Designing a minibinder against a DUF6892 protein

A phenylalanine sits in a loop of the DUF6892 domain-containing protein from Amycolatopsis, just ahead of a tryptophan and a run of mostly acidic residues. That greasy ring, with so much negative charge nearby, marks the site addressed here by a helical minibinder of 64 residues.

Target sequence: MFRDFNFKLLVIDKLMYQDKLIQPRFQIAEVLHAKGATGDLWEYLDEQDLLYTVLDEARQYFTDLEFTPDQLAAVDELITDGGLDIYHQCSPFWDGEDDLFDITSLDDLALLPNLRVIHDIAGSIMAVPGAEDTLKARGIAVE

Starting binder sequence: MTLEELKAAAAEAMEELSPEERALVEEAANRQREQGLSETDVQIWMKIYLKEMFGLEVPGYVRR

Structure prediction before any mutation:
């Protein structure tokens, strides 16, 4: 369905964390504790060299997540922002200093029939080659 | 750094914020506590959050 995992994360953020239309929400700390992580998660992840990765538990969960047509139709706006909840669900201590969540394709815009505006605070959408022409062709405003 | 030193550093950085901005930070931190982060983890998370949202540097952790 989605071709770009990092674009899918924006849709998940909108539906699960902003609008709360998908429940129960995924919470990485609960998942790690249920798998036996104890103590401070920062140290747990640092010891495994996982601090700057998308954790497998989150990657698996969000990759497998599917949307109904009604859910996709409910996405009328997207926000890009370095502080989105979805990023910390994927990587709890992500610091914004790498390209872990960079978007490389806007092909998945075709899946969002009612998207009319993107608030591109992080500049992630406009950094994709050809973004301006793609958004114009689809009638999507960038703010 | 100790937990108390992390807390003090965050509190000092938060003096640059309006009361409304501080309330947003505290609400966000409480959401992290509710999902099970230890207080140490919350303070590390807050350092990141303050930098990303407000450009505030909190001493005590070395970025990679």
């Amino acid at each position: 369905m989605f071709r770009d995992f990092n674009f899918k994360l924006l849709v998940i953020d909108k539906l699960m964390y902003q609008d709360k239309l998908i429940q129960p929400r995924f919470q990485i700390a609960e998942v790690l504790h249920a798998k036996g992580a104890t103590g401070d998660l920062w140290e747990y992840l640092d010891e495994q060299d996982l601090l700057y990765t998308v954790l497998d538990e989150a990657r698996q969960y969000f990759t497998d997540l599917e949307f109904t047509p009604d859910q996709l139709a409910a996405v009328d706006e997207l926000i890009t922002d370095g502080g989105l909840d979805i990023y910390h669900q994927c990587s709890p201590f992500w610091d914004g200093e790498d390209d872990l969540f960079d978007i490389t394709s806007l092909d998945d815009l075709a899946l969002l029939p009612n998207l009319r505006v993107i608030h591109d605070i992080a500049g992630s959408i406009m950094a994709v080659p050809g973004a301006e022409d793609t958004l114009k062709a689809r009638g999507i405003a960038v703010e | 750094m100790t937990l108390e030193e992390l807390k003090a550093a965050a509190a000092e950085a938060m003096e640059e914020l309006s009361p409304e901005e501080r309330a947003l930070v505290e609400e966000a931190a409480n959401r992290q506590r509710e999902q099970g982060l230890s207080e140490t983890d919350v303070q590390i998370w807050m350092k990141i959050y303050l930098k990303e949202m407000f450009g505030l540097e909190v001493p005590g952790y070395v970025r990679r």

The phenylalanine is the target's F93. In the starting design, the binder's third helix lays D41, I44 and I48 against it, and I44 also touches the target's W42. The binder's S38 and T40 meet the target's D40, while Q35, on the second helix, rests on the target's Q27 and A29. In the binder's tail, Y61 lies against W42 and R64 pairs with the target's D95 and D98.

All structures here are computer models, and every effect on binding is a prediction made from them, with nothing measured. Each mutant is built on, and compared with, the best design so far, called the working design.

The first mutant carries I44Y, and predicted binding is greatly reduced. The binder's isoleucine sits against the target's W42 and F93, and with tyrosine there the binder has no reliable placement. Tyrosine is longer, more rigid and tipped with a hydroxyl, so it may not fit between the helix and those two rings.

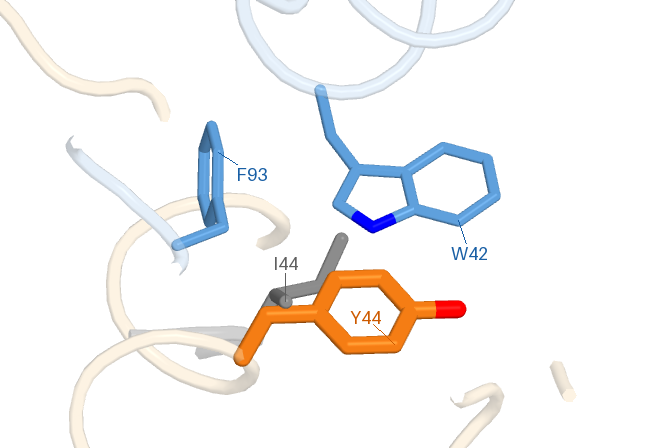
I44Y beside the target's W42 and F93, with the old side chain in gray, the new one in orange and target residues in blue. Here and below, any dashes link polar atoms that lie close in one sampled model; a bond that most other predictions lack is treated as absent in the text.

Q35R is expected to reduce affinity sharply. Glutamine lies against the target's Q27 and A29, whereas the arginine version yields no trustworthy model of the complex. A positive charge might seem to suit an acidic target, but this patch has an arginine of its own, R25, and repulsion is one possible cause.

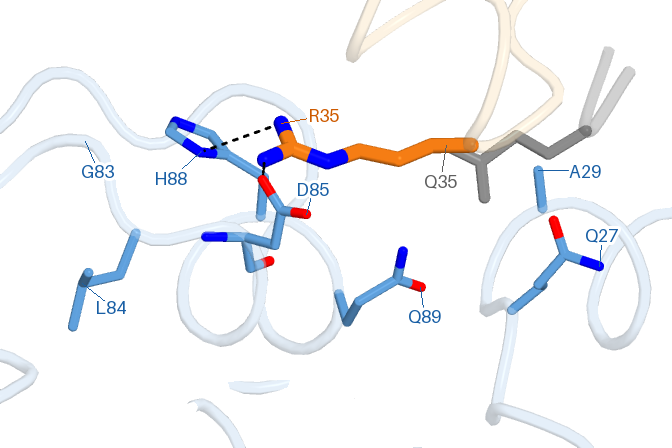
Q35R with target residues including Q27, A29, D85 and Q89.

T40V and M53F come together on the third helix, and predicted binding falls steeply. The binder's T40 rests on the target's D40, and M53 only grazes the target's D81 and G83. Valine takes away a hydroxyl next to an acid, and phenylalanine adds a stiff ring. The mutant's position is uncertain, and either edit could be responsible.

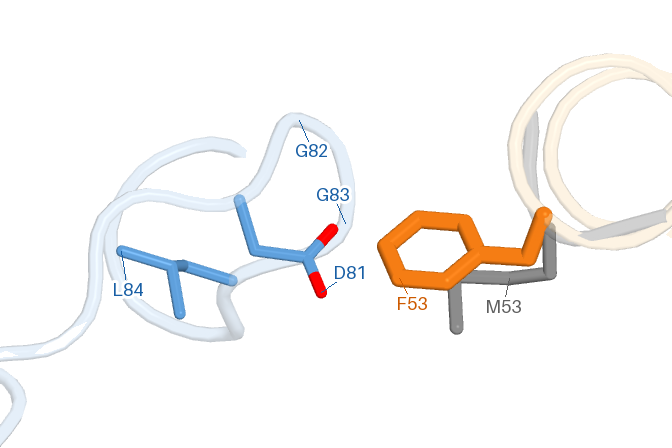
M53F laid onto the working design's pose, near the target's D81, G82, G83 and L84.

With D41F, predicted binding is much reduced. The binder's aspartate looks like a liability, since it lies near the like charge of the target's D40. But it also touches the target's L41 and F93 and hydrogen-bonds to the backbone of L41 and W42. Phenylalanine cannot make those bonds, which may be why no convincing complex emerges.

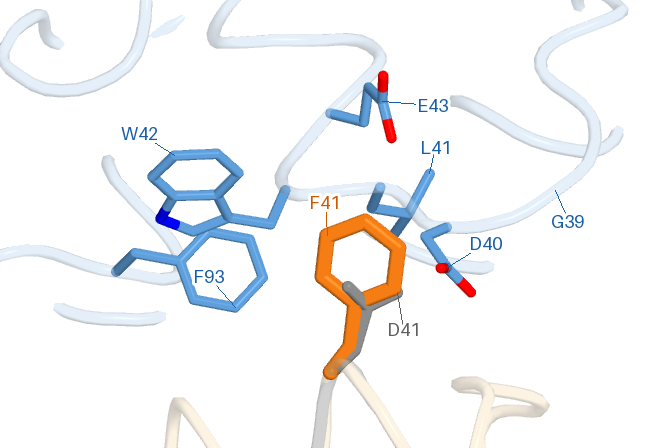
D41F overlaid on the working design's pose, with the target's D40, L41, W42 and F93.

Pairing I44L with M53R is expected to reduce affinity. The new arginine forms a salt bridge with the target's D81, while leucine keeps the contact with W42 and loses the one with F93. Leucine branches one carbon farther out than isoleucine, and the lost packing may outweigh the new bridge, though neither edit is tested alone.

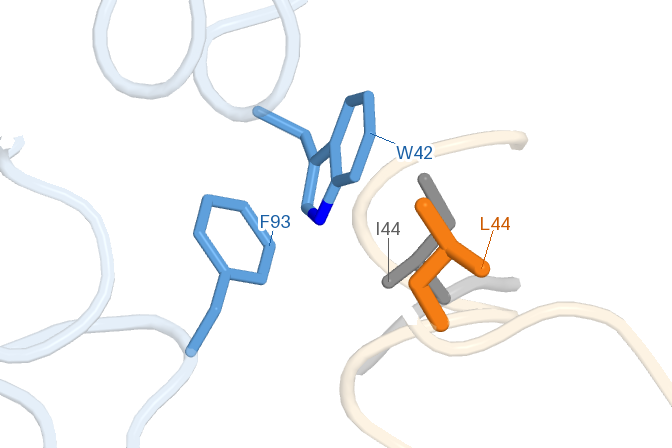
I44L next to the target's W42 and F93.

In the tail, Y61R and R64K together reduce predicted binding by a wide margin. Tyrosine leans on the target's W42, and R64 lies against Y52 while bridging to D95 and D98. The mutant has no dependable pose. It gives up an aromatic ring as well as the forked tip that lets R64 engage two acids, and either loss could matter.

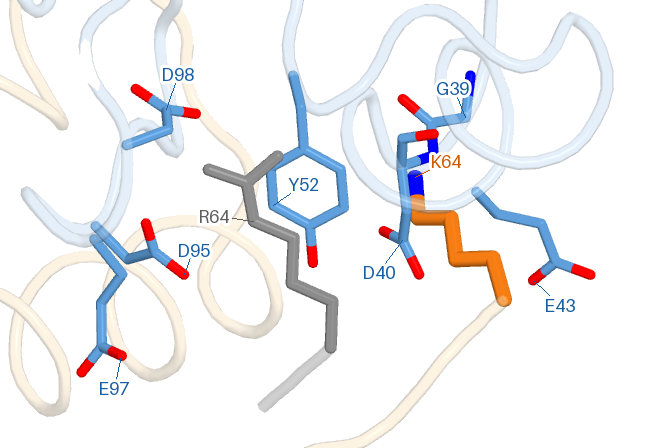
R64K placed on the working design's pose, near the target's Y52, D95, E97 and D98.

L37V, in the loop before the third helix, is expected to weaken binding severely. The leucine only brushes the target's A29 and L41, so its contacts do not explain why the valine version cannot be placed with confidence. Perhaps branching close to the backbone disturbs the loop.

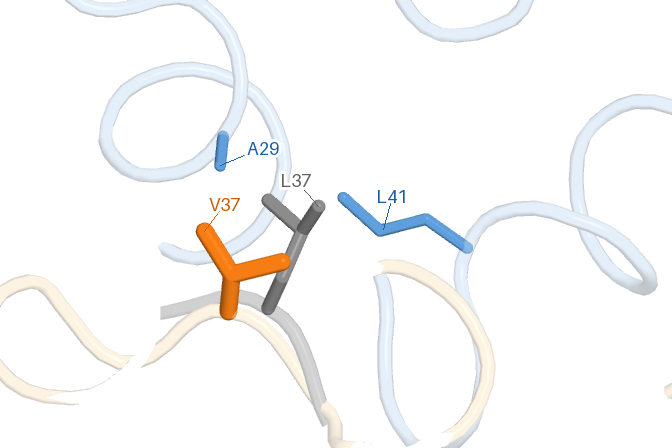
L37V laid onto the working design's pose, beside the target's A29 and L41.

D41H leaves predicted binding far lower. Histidine is polar and removes the like charge beside the target's D40, yet it gives no reliable complex. As with phenylalanine, a ring is probably a poor substitute for a small carboxylate that accepts hydrogen bonds from the target's backbone.

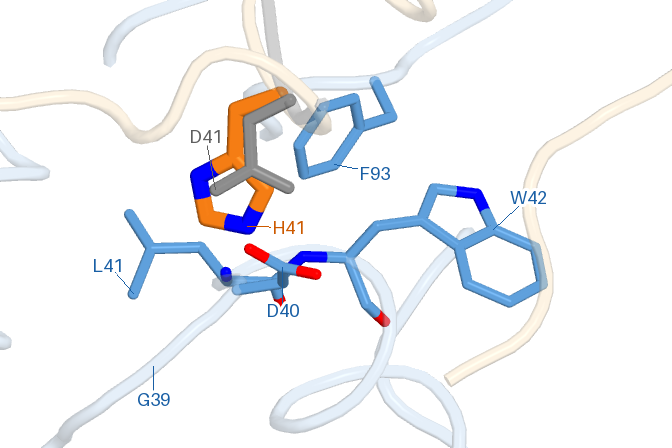
D41H overlaid on the working design's pose, among the target's D40, L41, W42 and F93.

The next mutant combines S38T and W45F, and predicted binding is improved. In the binder's loop, threonine keeps serine's hydrogen bond to the target's D40 and adds packing against it. On the third helix, tryptophan only skims the target's H88, P92 and F93, whereas the smaller phenylalanine settles against H88. Either closer fit could supply the gain, and both edits enter the working design.

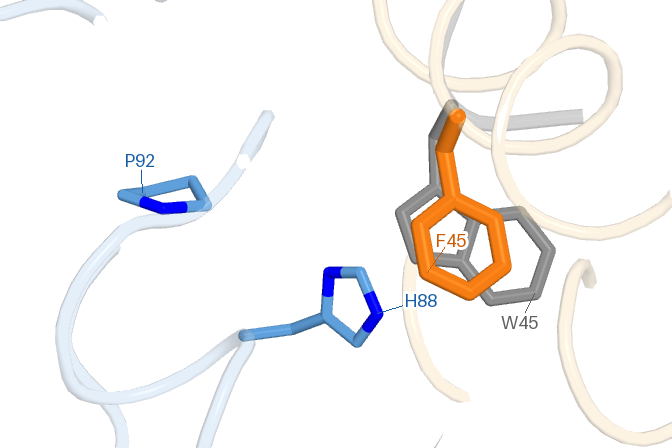
W45F beside the target's H88 and P92.

D41E with K51Q is expected to reduce affinity greatly. Glutamate keeps the charge but adds a carbon, which could push the carboxylate out of register with the backbone of the target's L41 and W42. Glutamine, meanwhile, cannot make the salt bridge that the binder's K51 forms with the target's E97. The modelled pose is doubtful, and the two effects cannot be separated.

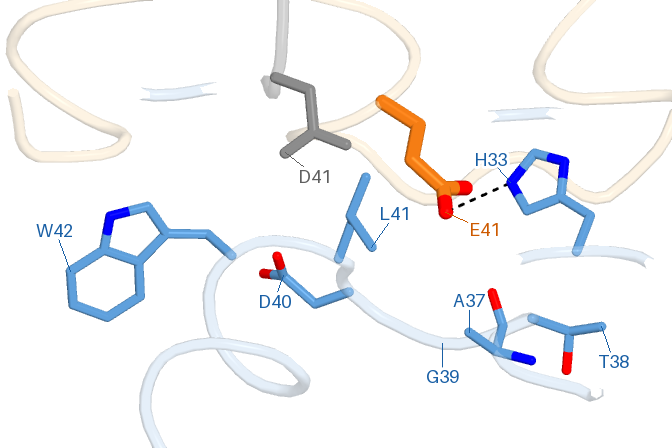
D41E with target residues including H33, D40, L41 and W42.

L37V is tried on the updated working design, and predicted binding again drops steeply. Here the leucine makes a fuller contact with the target's L41, and the valine version once more lacks a credible placement. Leucine's extra reach, or its effect on the loop's shape, seems to matter in both settings.

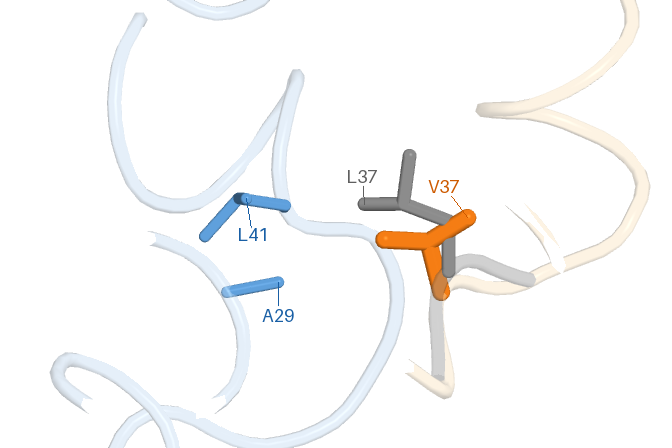
L37V placed on the working design's pose, with the target's A29 and L41.

R64Q, at the binder's C-terminus, reduces predicted binding. Arginine lies along the target's Y52 and acidic loop, with salt bridges to D95 and D98, but glutamine hardly reaches even Y52. The binder's R63 switches to D95, giving up its bridge to the target's D46 and its backbone hydrogen bond to Y52. Farther off, Q35 loses a hydrogen bond to the backbone of the target's A29. One arginine apparently cannot cover both acidic patches.

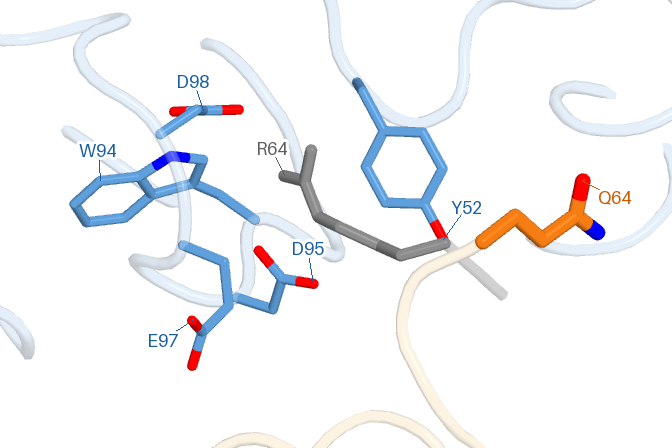
R64Q near the target's Y52, D95, E97 and D98.

When I48K and R64V are made together, predicted binding is heavily reduced. The binder's I48 covers the target's F93 and D95, so lysine would bring a charge up to an aromatic ring as well as an acid. Valine cannot replace the salt bridges of R64. No clear pose results, and the share due to each edit is unknown.

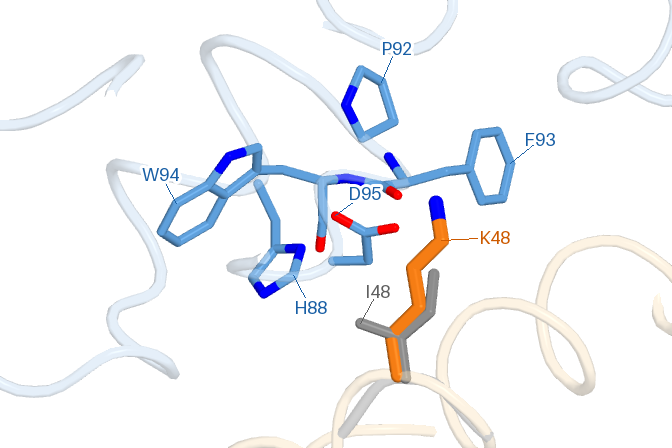
I48K laid onto the working design's pose, near the target's H88, F93, W94 and D95.

E52M, on the third helix, is expected to enhance affinity greatly. The binder's glutamate sits against the target's D95, acid against acid. Methionine keeps that contact without the charge and also reaches the target's G82 and W94. Less repulsion and more nonpolar packing probably both help, even though the bridge from K51 to the target's E97 is missing in this model. E52M is carried forward.

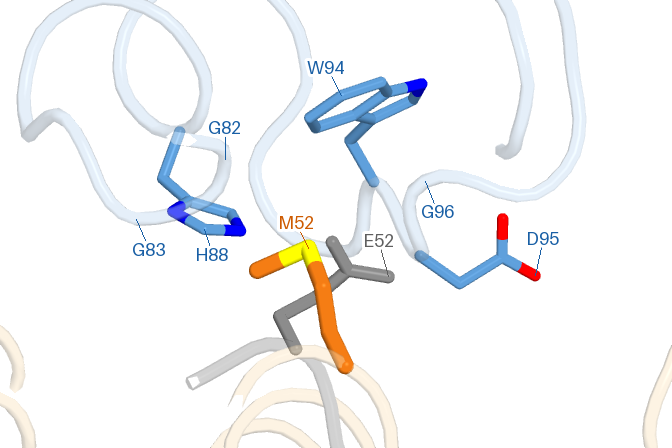
E52M with target residues including G82, W94 and D95.

With E16Q and Q35N, predicted binding is essentially unchanged. Position 16, on the binder's first helix, has no lasting contact with the target in either form. Q35 by now touches the target's Q27 and A29 and hydrogen-bonds to the backbone of I28 and A29, and the shorter asparagine exchanges all this for a hydrogen bond to R25. The trade appears even, and neither edit is kept.

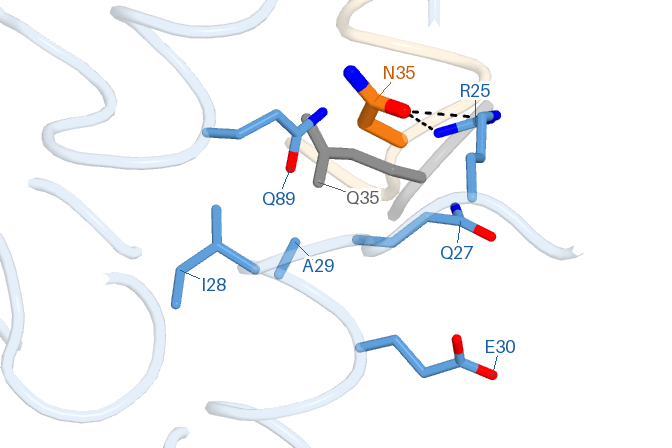
Q35N beside the target's R25, Q27, I28 and A29.

L6M together with Q35F improves predicted binding. Phenylalanine gives up glutamine's hydrogen bonds but spreads across the target's Y17, R25, Q27, D85 and Q89, and the binder's R64 gains a backbone hydrogen bond to Y52. Position 6, on the first helix, makes no consistent contact before or after, so the ring is the likelier cause, although this pair does not isolate it. The working design takes both edits.

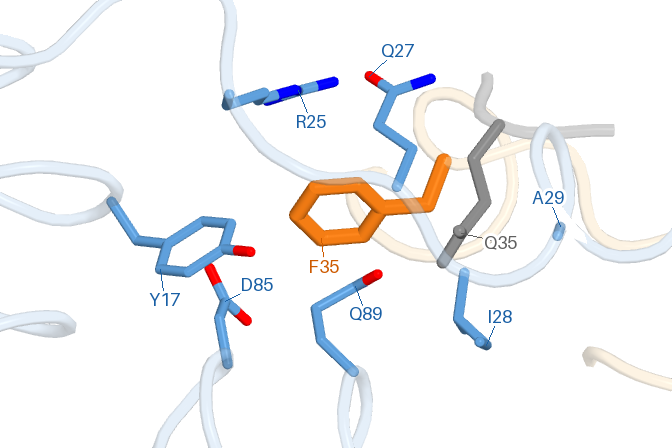
Q35F among the target's Y17, R25, Q27, D85 and Q89.

F35N plus V62P is expected to lower affinity. Asparagine replaces the ring's broad packing with hydrogen bonds to the target's R25 and Q89. In the tail, proline touches the target's W42 as valine does. Elsewhere, the binder's R64 loses its backbone bond to Y52, and M53 gains a contact with the target's G83. The working design stays as it is.

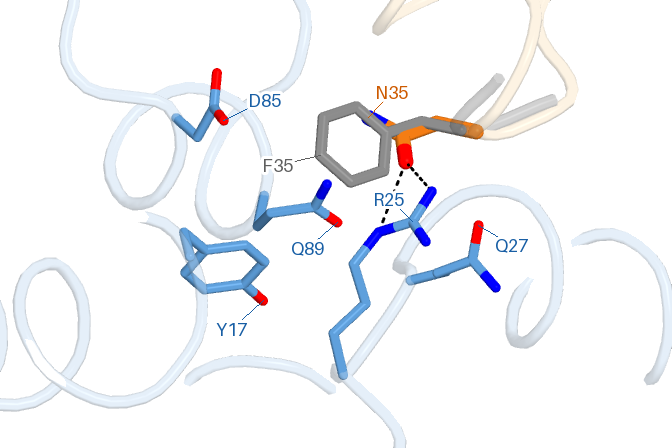
F35N with the target's Y17, R25, Q27, D85 and Q89.

F35N on its own also reduces predicted binding. Asparagine makes the same hydrogen bonds to the target's R25 and Q89, so the proline is not needed for a loss. This mutant isolates position 35 and suggests that a flat ring covering the patch is worth more than polar bonds that must compete with water.

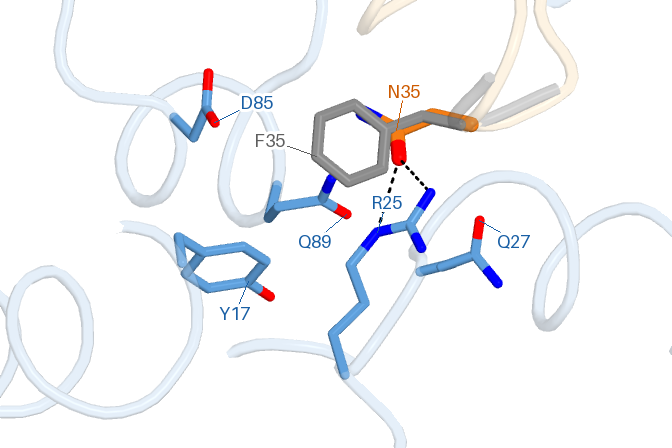
F35N as a single edit, beside the target's Y17, R25, Q27, D85 and Q89.

P59R leaves predicted binding about the same. Neither proline nor arginine at this loop position holds a contact with the target, so the added charge seems to find no partner. The edit is not kept.

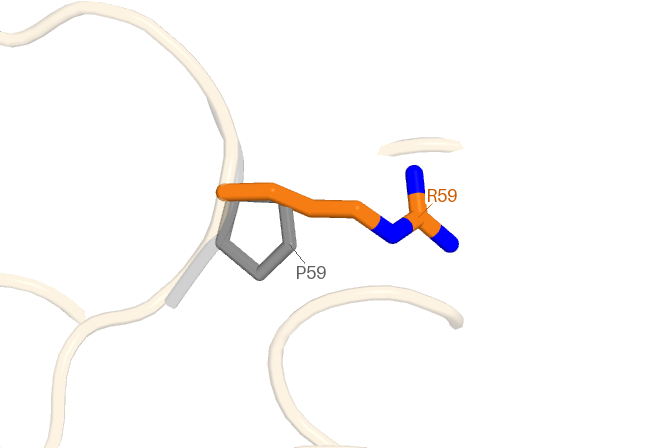
P59R, with no target residue close enough to be drawn.

The best design overall carries L6M, Q35F, S38T, W45F and E52M. Its predicted binding is greatly improved over the start, and its interface is modelled with confidence. In that model the binder's R31 forms a salt bridge with the target's D85, and the bridge from K51 to E97 is present again.

Final binder sequence: MTLEEMKAAAAEAMEELSPEERALVEEAANRQREFGLTETDVQIFMKIYLKMMFGLEVPGYVRR

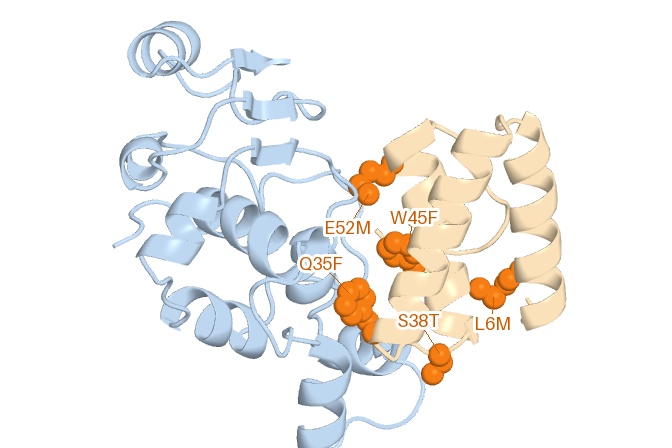
The whole final complex, with the target in pale blue, the binder in pale orange and side chains that differ from the start as orange spheres.

The predictions favor a binder that fits closely around the target's W42 and F93. That means aspartate at binder position 41, bonded to the target's backbone despite the acid next door, and isoleucines at 44 and 48. Rings at 41 and tyrosine at 44 are to be avoided, as is valine in place of leucine at 37. Glutamate at 41, leucine at 44 and lysine at 48 also fare poorly, though each is seen only alongside another edit.

Around that core, the models reward nonpolar packing: phenylalanine at 35 across the patch by the target's Y17 and R25, and methionine instead of an acid at 52, facing W94 and D95. Threonine at 38 and phenylalanine at 45 are favored as a pair. In the tail, the predictions favor arginine at 64 for the target's D95 and D98, leaving the binder's R63 free for D46 and D49. Extra positive charge elsewhere brings no predicted gain in these mutants, however acidic the target looks.